User: The target is a helix-turn-helix DNA binding domain protein from Caudoviricetes.

Target sequence: MTKKAKSIQAERDTSTSKLQQKTLRNAYRHGMTWDDDEVSLLVNGIQKDQTTFEMAMALGRSYYSVQGARAHVRFAMDHINVIRKAAK

Starting nanobody, numbered sequentially: QVQLQESGGGLVQTGGSLRLSCKASGRTSGITQMAWSRQAPGKQREFVASIFKKDGETYYSGSVKGRFTVSRDNAKETVYLQMNDLKPEDSAVYYCAAVVRYGGYSDDDSELYWGRGTQVTVSS

The two are predicted to dock like this:
Amino acid sequence: MTKKAKSIQAERDTSTSKLQQKTLRNAYRHGMTWDDDEVSLLVNGIQKDQTTFEMAMALGRSYYSVQGARAHVRFAMDHINVIRKAAK
Amino acid sequence: QVQLQESGGGLVQTGGSLRLSCKASGRTSGITQMAWSRQAPGKQREFVASIFKKDGETYYSGSVKGRFTVSRDNAKETVYLQMNDLKPEDSAVYYCAAVVRYGGYSDDDSELYWGRGTQVTVSS
């Protein structure tokens, strides 16, 4: 990693750490299993262009928890035809 | 840069109703979501309900769904929480919150503002 690339990565990590800290006070569902209702709300939020931070507030979960869940949902949505075909 | 003032808290009997208000002032144009959370003594602050400014989309925690209704008066920059069928478990300080997105679509410019809270006490 070059010094410039490492500096950019450190700057980004600090920014998302601040977003995580801002959401932790309201993250009462931290560590709890995601249920179907929460996943439905997450999909709705993506389709309505709600941000990870906005969804973290609405779901009572931390910024990192929602960021990870959004990535998984987006992956599934991008490949839904393949997934449905394989699932029978 | 955003100030939130809750009102409408008080003492109410089990089964009763109460309506909370939260008025936003200051630089309110960047508000994208207003919400209610609550905190009882010795417990973590808990999300209750929220409403998005753009489309009026609402979200509720499972513990209040069907009993509480969040709504917004766009002209007055005020959000309401109608609380019906109140239970002793609903006793808490209720906090208003505003999510603000400054300058763009990136989370990097986002802030979360909290009000001072209003006490709701539900007696048996």

All structures and binding effects here are computed, not measured.

What does F52→L in the nanobody's CDR2 do?

Advisor: It is predicted to destabilize the complex greatly. F52 rests against the target's Q50 and E54, and with leucine no reliable binding arrangement emerges. The smaller side chain probably cannot cover the same surface as the flat ring.

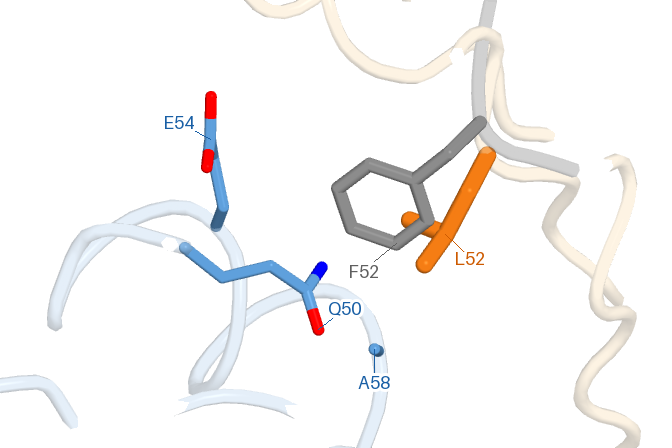
F52→L near target Q50, E54 and A58, with the old side chain gray, the new one orange and target residues blue. In every panel, a dashed line is a polar contact in that particular model; only those that persist from model to model count as bonds in the text.

User: What about Y59→L, also in CDR2?

Advisor: That is a large predicted loss. Y59 touches target L41, Q50 and A58 and hydrogen-bonds to N44 and Q50. Leucine has neither the ring nor the hydroxyl, which may explain why its placement on the target is uncertain.

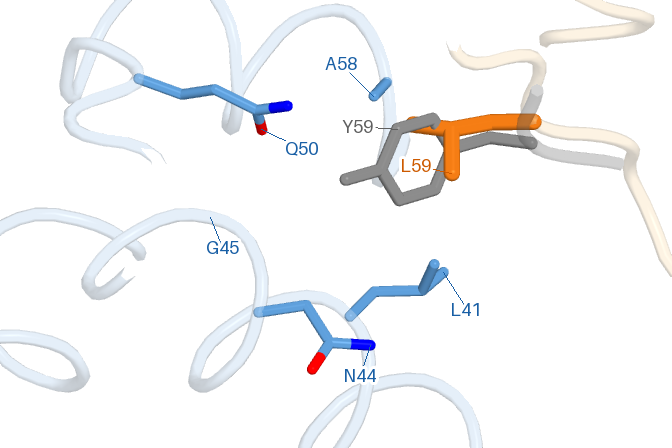
Y59→L near target L41, N44, Q50 and A58.

User: And L112→R in CDR3?

Advisor: This candidate is predicted to bind much worse. L112 lies against the hydrophobic target residues F53 and M57, where a charge would likely be costly to bury. The arginine version finds no convincing fit.

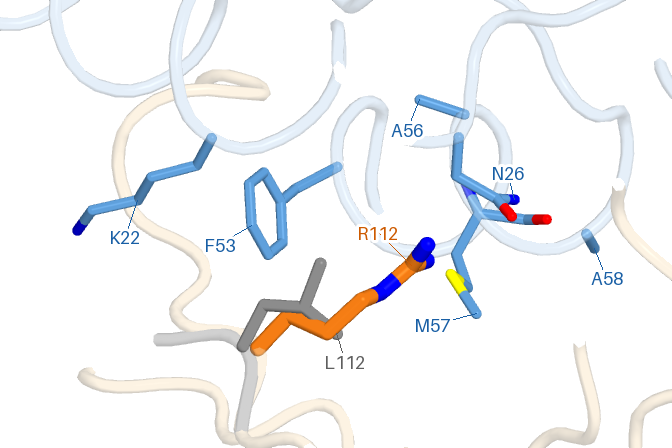
L112→R, overlaid on the template's pose, near target F53 and M57.

User: How does A35→M + E111→N fare?

Advisor: The pair brings a large predicted loss, with no dependable model of the complex. In CDR1, A35 touches target M57, so methionine might crowd it. In CDR3, neutral asparagine cannot keep E111's salt bridge to target K22. Either mutation could be responsible.

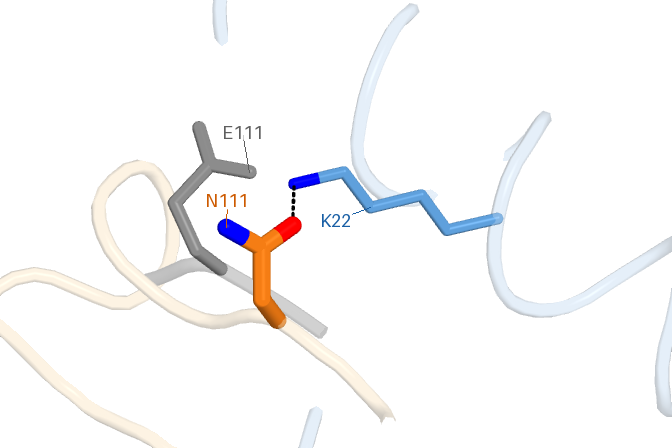
E111→N near target K22.

User: What happens with A97→M in CDR3?

Advisor: It is predicted to destabilize the complex. A97 only grazes target M57, whereas methionine reaches both N26 and M57. Binder D108 gains contact with target S15, but binder W114 loses M57 and D107 loses F53. Filling the space this way seems to disturb other contacts.

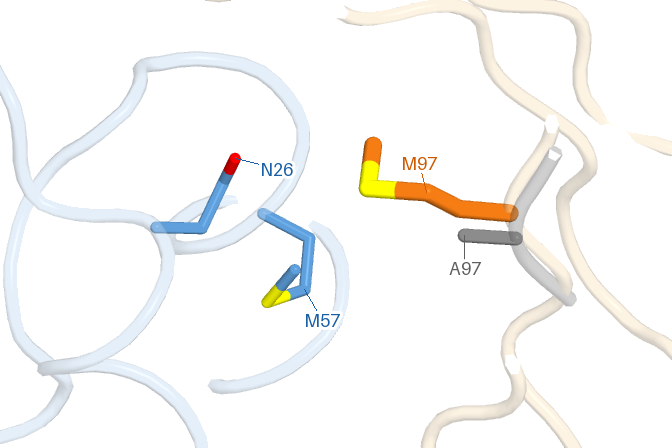
A97→M near target N26 and M57.

User: What about T32→W in CDR1?

Advisor: Binding is predicted to be far worse, and the nanobody has no clear placement. T32 hydrogen-bonds to target E54, and a bulky indole probably cannot reproduce the geometry of that small hydroxyl.

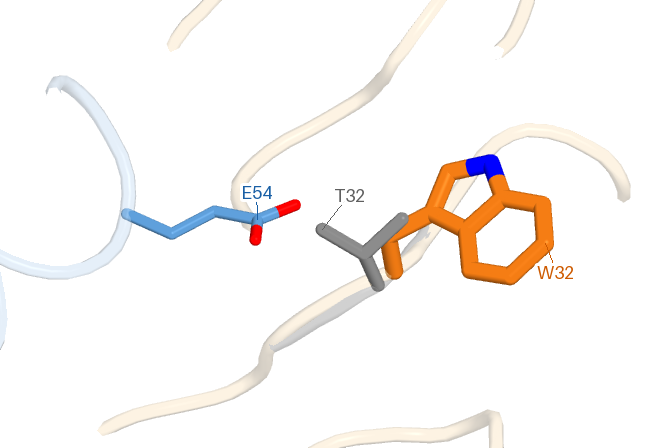
T32→W near target E54.

User: And A97→Y?

Advisor: This is a predicted gain, and it becomes the template. Where alanine hardly reaches the target, tyrosine lies against M57 and hydrogen-bonds to N26 and the M57 backbone. Methionine also fills this space, so the polar bonds or the ring's shape probably make the difference. Elsewhere, binder Q33 gains target A58 and T32 sits closer to E54, while binder F47 loses M57 and Y59 loses Q50.

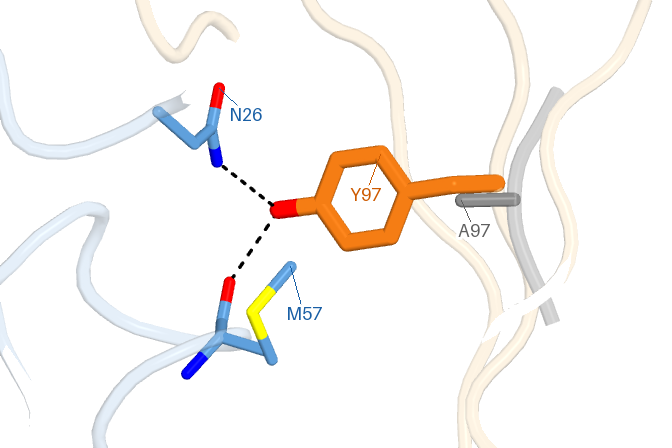
A97→Y near target N26 and M57.

User: What does T32→K + L112→I do?

Advisor: It is predicted to destabilize the complex substantially. Lysine still touches target E54 but loses threonine's hydrogen bond and forms no salt bridge, despite the opposite charges. Isoleucine keeps leucine's contacts with target F53 and M57. Binder Y59 also loses its contacts with target R29 and D37. The two mutations' effects cannot be separated.

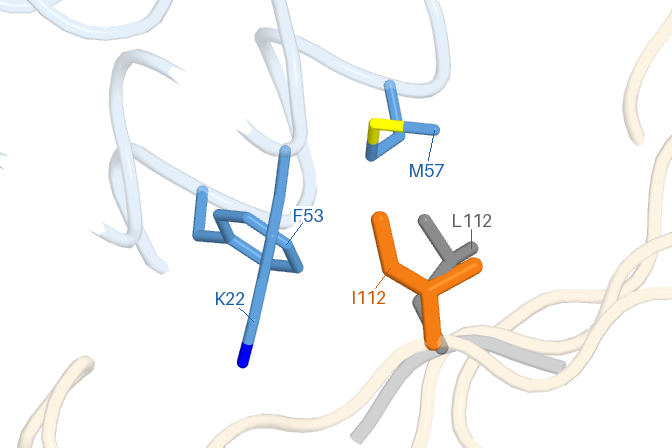
L112→I near target K22, F53 and M57.

User: How about R101→Y in CDR3?

Advisor: On this template, it gives a large predicted loss. R101 touches target T51 and forms a salt bridge with E54. Tyrosine removes that charge pairing, and no trustworthy arrangement emerges to show whether anything replaces it.

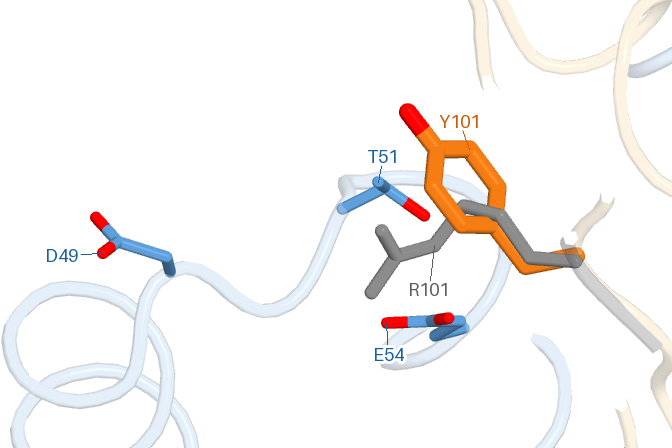
R101→Y, overlaid on the template's pose, near target D49, T51 and E54.

User: What about Q33→L + S106→T?

Advisor: This candidate is predicted to bind better and becomes the template. In CDR1, leucine gives up glutamine's hydrogen bonds to the backbone of target E54 and A58 but stays against M57 and A58, nonpolar neighbors that plausibly suit it. In CDR3, S106 only brushes target T51, and threonine makes no lasting contact. That points toward leucine, though neither mutation is seen alone.

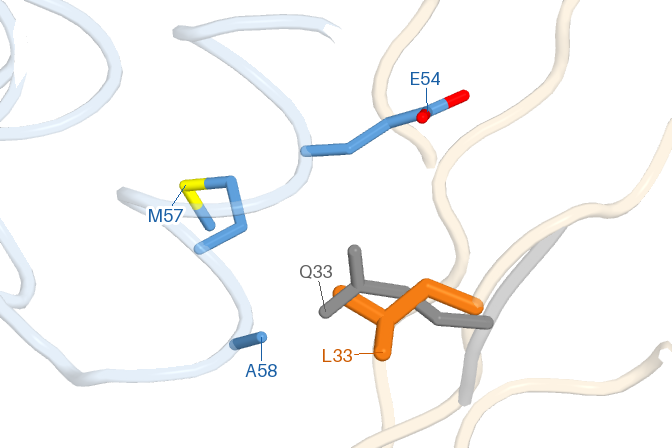
Q33→L near target E54, M57 and A58.

User: And Y97→D + V99→W, both in CDR3?

Advisor: The predicted loss is large, and the complex is poorly defined. Aspartate replaces the ring that reaches target N26 and M57 with a short, charged group. Tryptophan may be too big for valine's place against target F53 and M57. Either could account for the result.

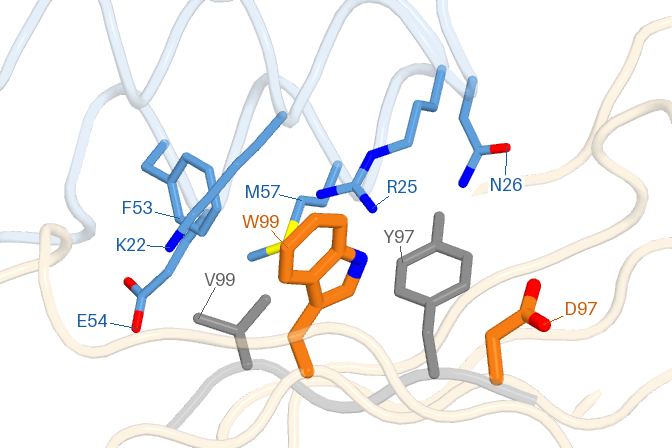
Y97→D + V99→W near target N26, F53 and M57.

User: What does R101→Y do on the current template?

Advisor: Here it is predicted to stabilize the complex, so it is carried forward. The salt bridge to target E54 goes, but tyrosine lies against T51 and E54 and hydrogen-bonds to T51. Binder Y105 gains contact with T51 and a hydrogen bond to E54, and V99 also reaches E54. Binder D107 loses its bond to T51, and T32 sits less snugly against E54.

Only Q33→L + S106→T separates this from the earlier R101→Y candidate. The effect thus appears to depend on the surrounding sequence, though the contacts do not show why.

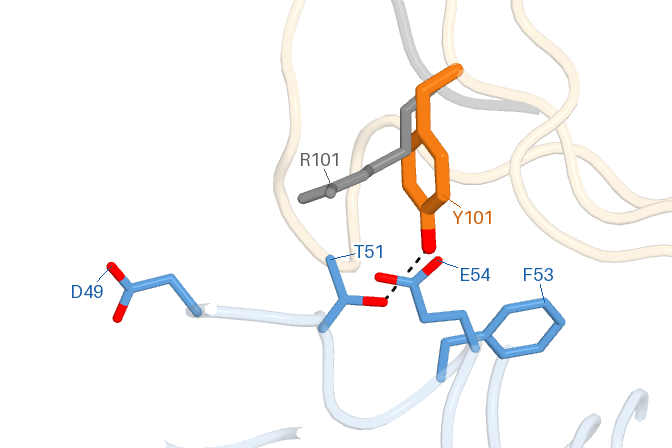
R101→Y near target T51, F53 and E54.

User: How does S50→Y + V99→I fare?

Advisor: It is predicted to bind far worse, with no well-defined fit. In CDR2, S50 touches target A58 and hydrogen-bonds to its backbone, while V99 nestles against target F53, E54 and M57. Both mutations add bulk, so crowding at either site is plausible.

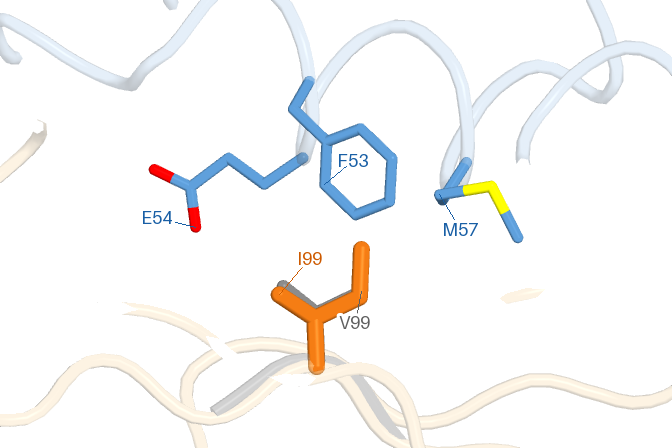
V99→I, overlaid on the template's pose, near target F53, E54 and M57.

User: What about Y97→M + D107→F?

Advisor: Together they are predicted to destabilize the complex severely, leaving its geometry uncertain. Methionine cannot match Y97's hydrogen bonds to target N26 and the M57 backbone. In CDR3, phenylalanine cannot make D107's bonds to target Y63 and the backbone of T52 and F53. Both losses may contribute.

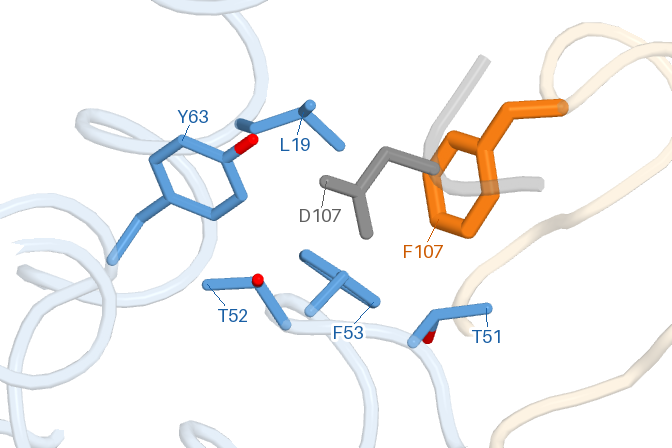
D107→F, overlaid on the template's pose, near target L19, T52, F53 and Y63.

User: And S50→R?

Advisor: A large predicted loss follows, again without a credible placement. Serine's short side chain sits right at target A58, bonded to its backbone. Arginine, like tyrosine earlier, is much bigger, which suggests there is little spare room here.

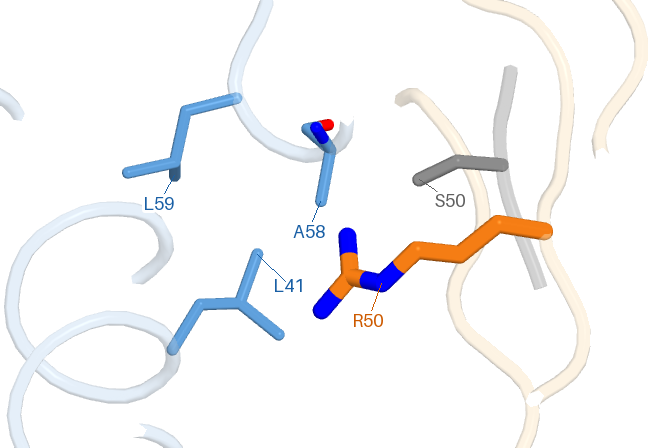
S50→R near target L41, A58 and L59.

User: What happens with E57→R in CDR2?

Advisor: Predicted binding is essentially unchanged, and the template stays. Arginine keeps the contact with target L41 but loses glutamate's hydrogen bond to N44 and salt bridge to K48. Binder Y101 also loses contact with target E54. The contacts do not explain this tolerance, although solvent-exposed charge pairs often contribute little.

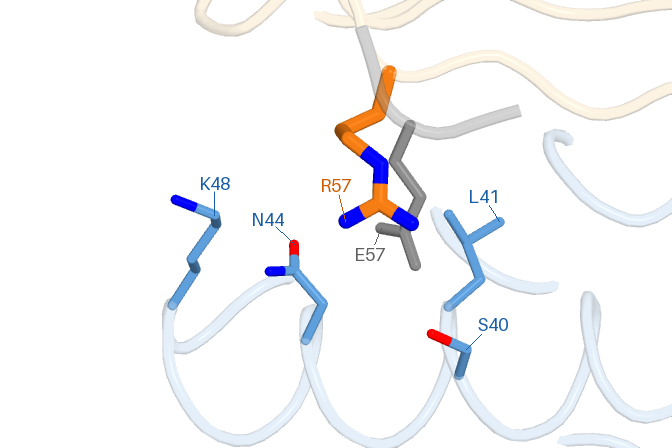
E57→R near target L41, N44 and K48.

User: What about Y105→E + D107→G in CDR3?

Advisor: This candidate is predicted to bind worse, so the template stays. Y105 covers target Q50, T51 and E54 and hydrogen-bonds to E54, whereas glutamate only skims T51 and may be repelled by E54. Glycine gives up D107's hydrogen bonds and hardly reaches target L19. Binder F52 and V99 also lose E54, and Y101 loses its bond to T51. Neither mutation can be singled out.

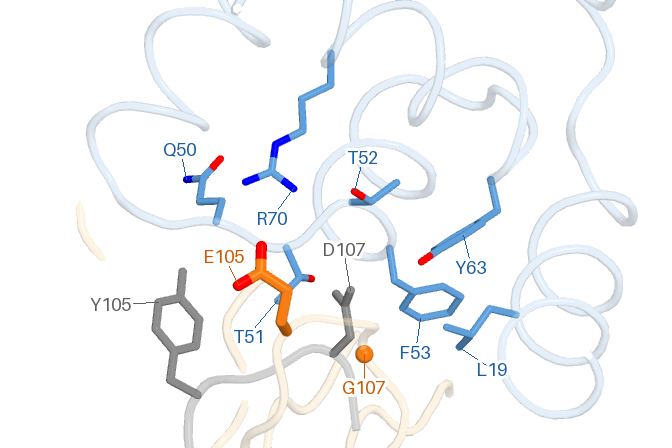
Y105→E + D107→G near target L19, Q50, T51, T52, F53 and Y63.

User: Which design is best overall?

Advisor: The one carrying Q33→L + A97→Y + R101→Y + S106→T. It is predicted to bind far better than the starting nanobody, with moderate confidence in its modelled interface.

Final sequence: QVQLQESGGGLVQTGGSLRLSCKASGRTSGITLMAWSRQAPGKQREFVASIFKKDGETYYSGSVKGRFTVSRDNAKETVYLQMNDLKPEDSAVYYCYAVVYYGGYTDDDSELYWGRGTQVTVSS

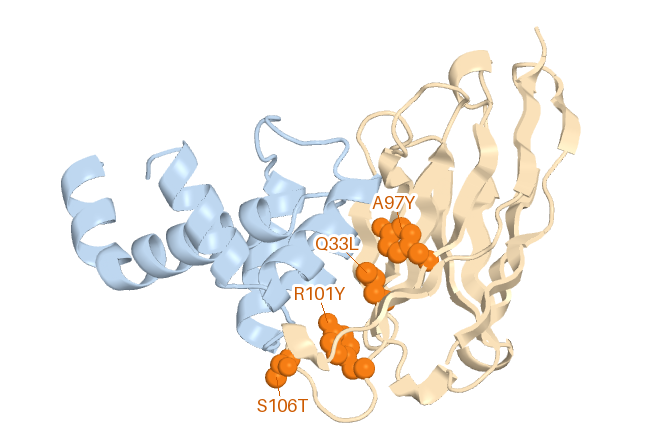
The final complex, with the target pale blue, the binder pale orange and side chains that differ from the start as orange spheres.

User: What does this target want from a binder?

Advisor: The predictions favor nonpolar cover over target F53, M57 and A58, supplied by binder L33, V99 and L112, with tyrosine at 97 adding hydrogen bonds to target N26 and the M57 backbone.

They also favor aromatic rings at binder 52, 59, 101 and 105. F52, Y101 and Y105 surround target Q50, T51 and E54, while Y59 lies against target D37, E38, L41 and L59 and bonds to R29. Tyrosine at 101 is favored only once Q33→L + S106→T is present.

Short polar side chains suit binder 32 and 50, which bond to target E54 and the A58 backbone. Aspartate at 107 seems worth keeping for its bonds to target Y63 and the T52 and F53 backbone, though it is only changed in pairs. Binder 57 tolerates a charge reversal.

The predictions argue against bulk at 32 or 50, arginine at 112, methionine at 97 and leucine at 52 or 59. Larger side chains at 35 and 99 are also suspect, but that evidence comes only from paired mutations.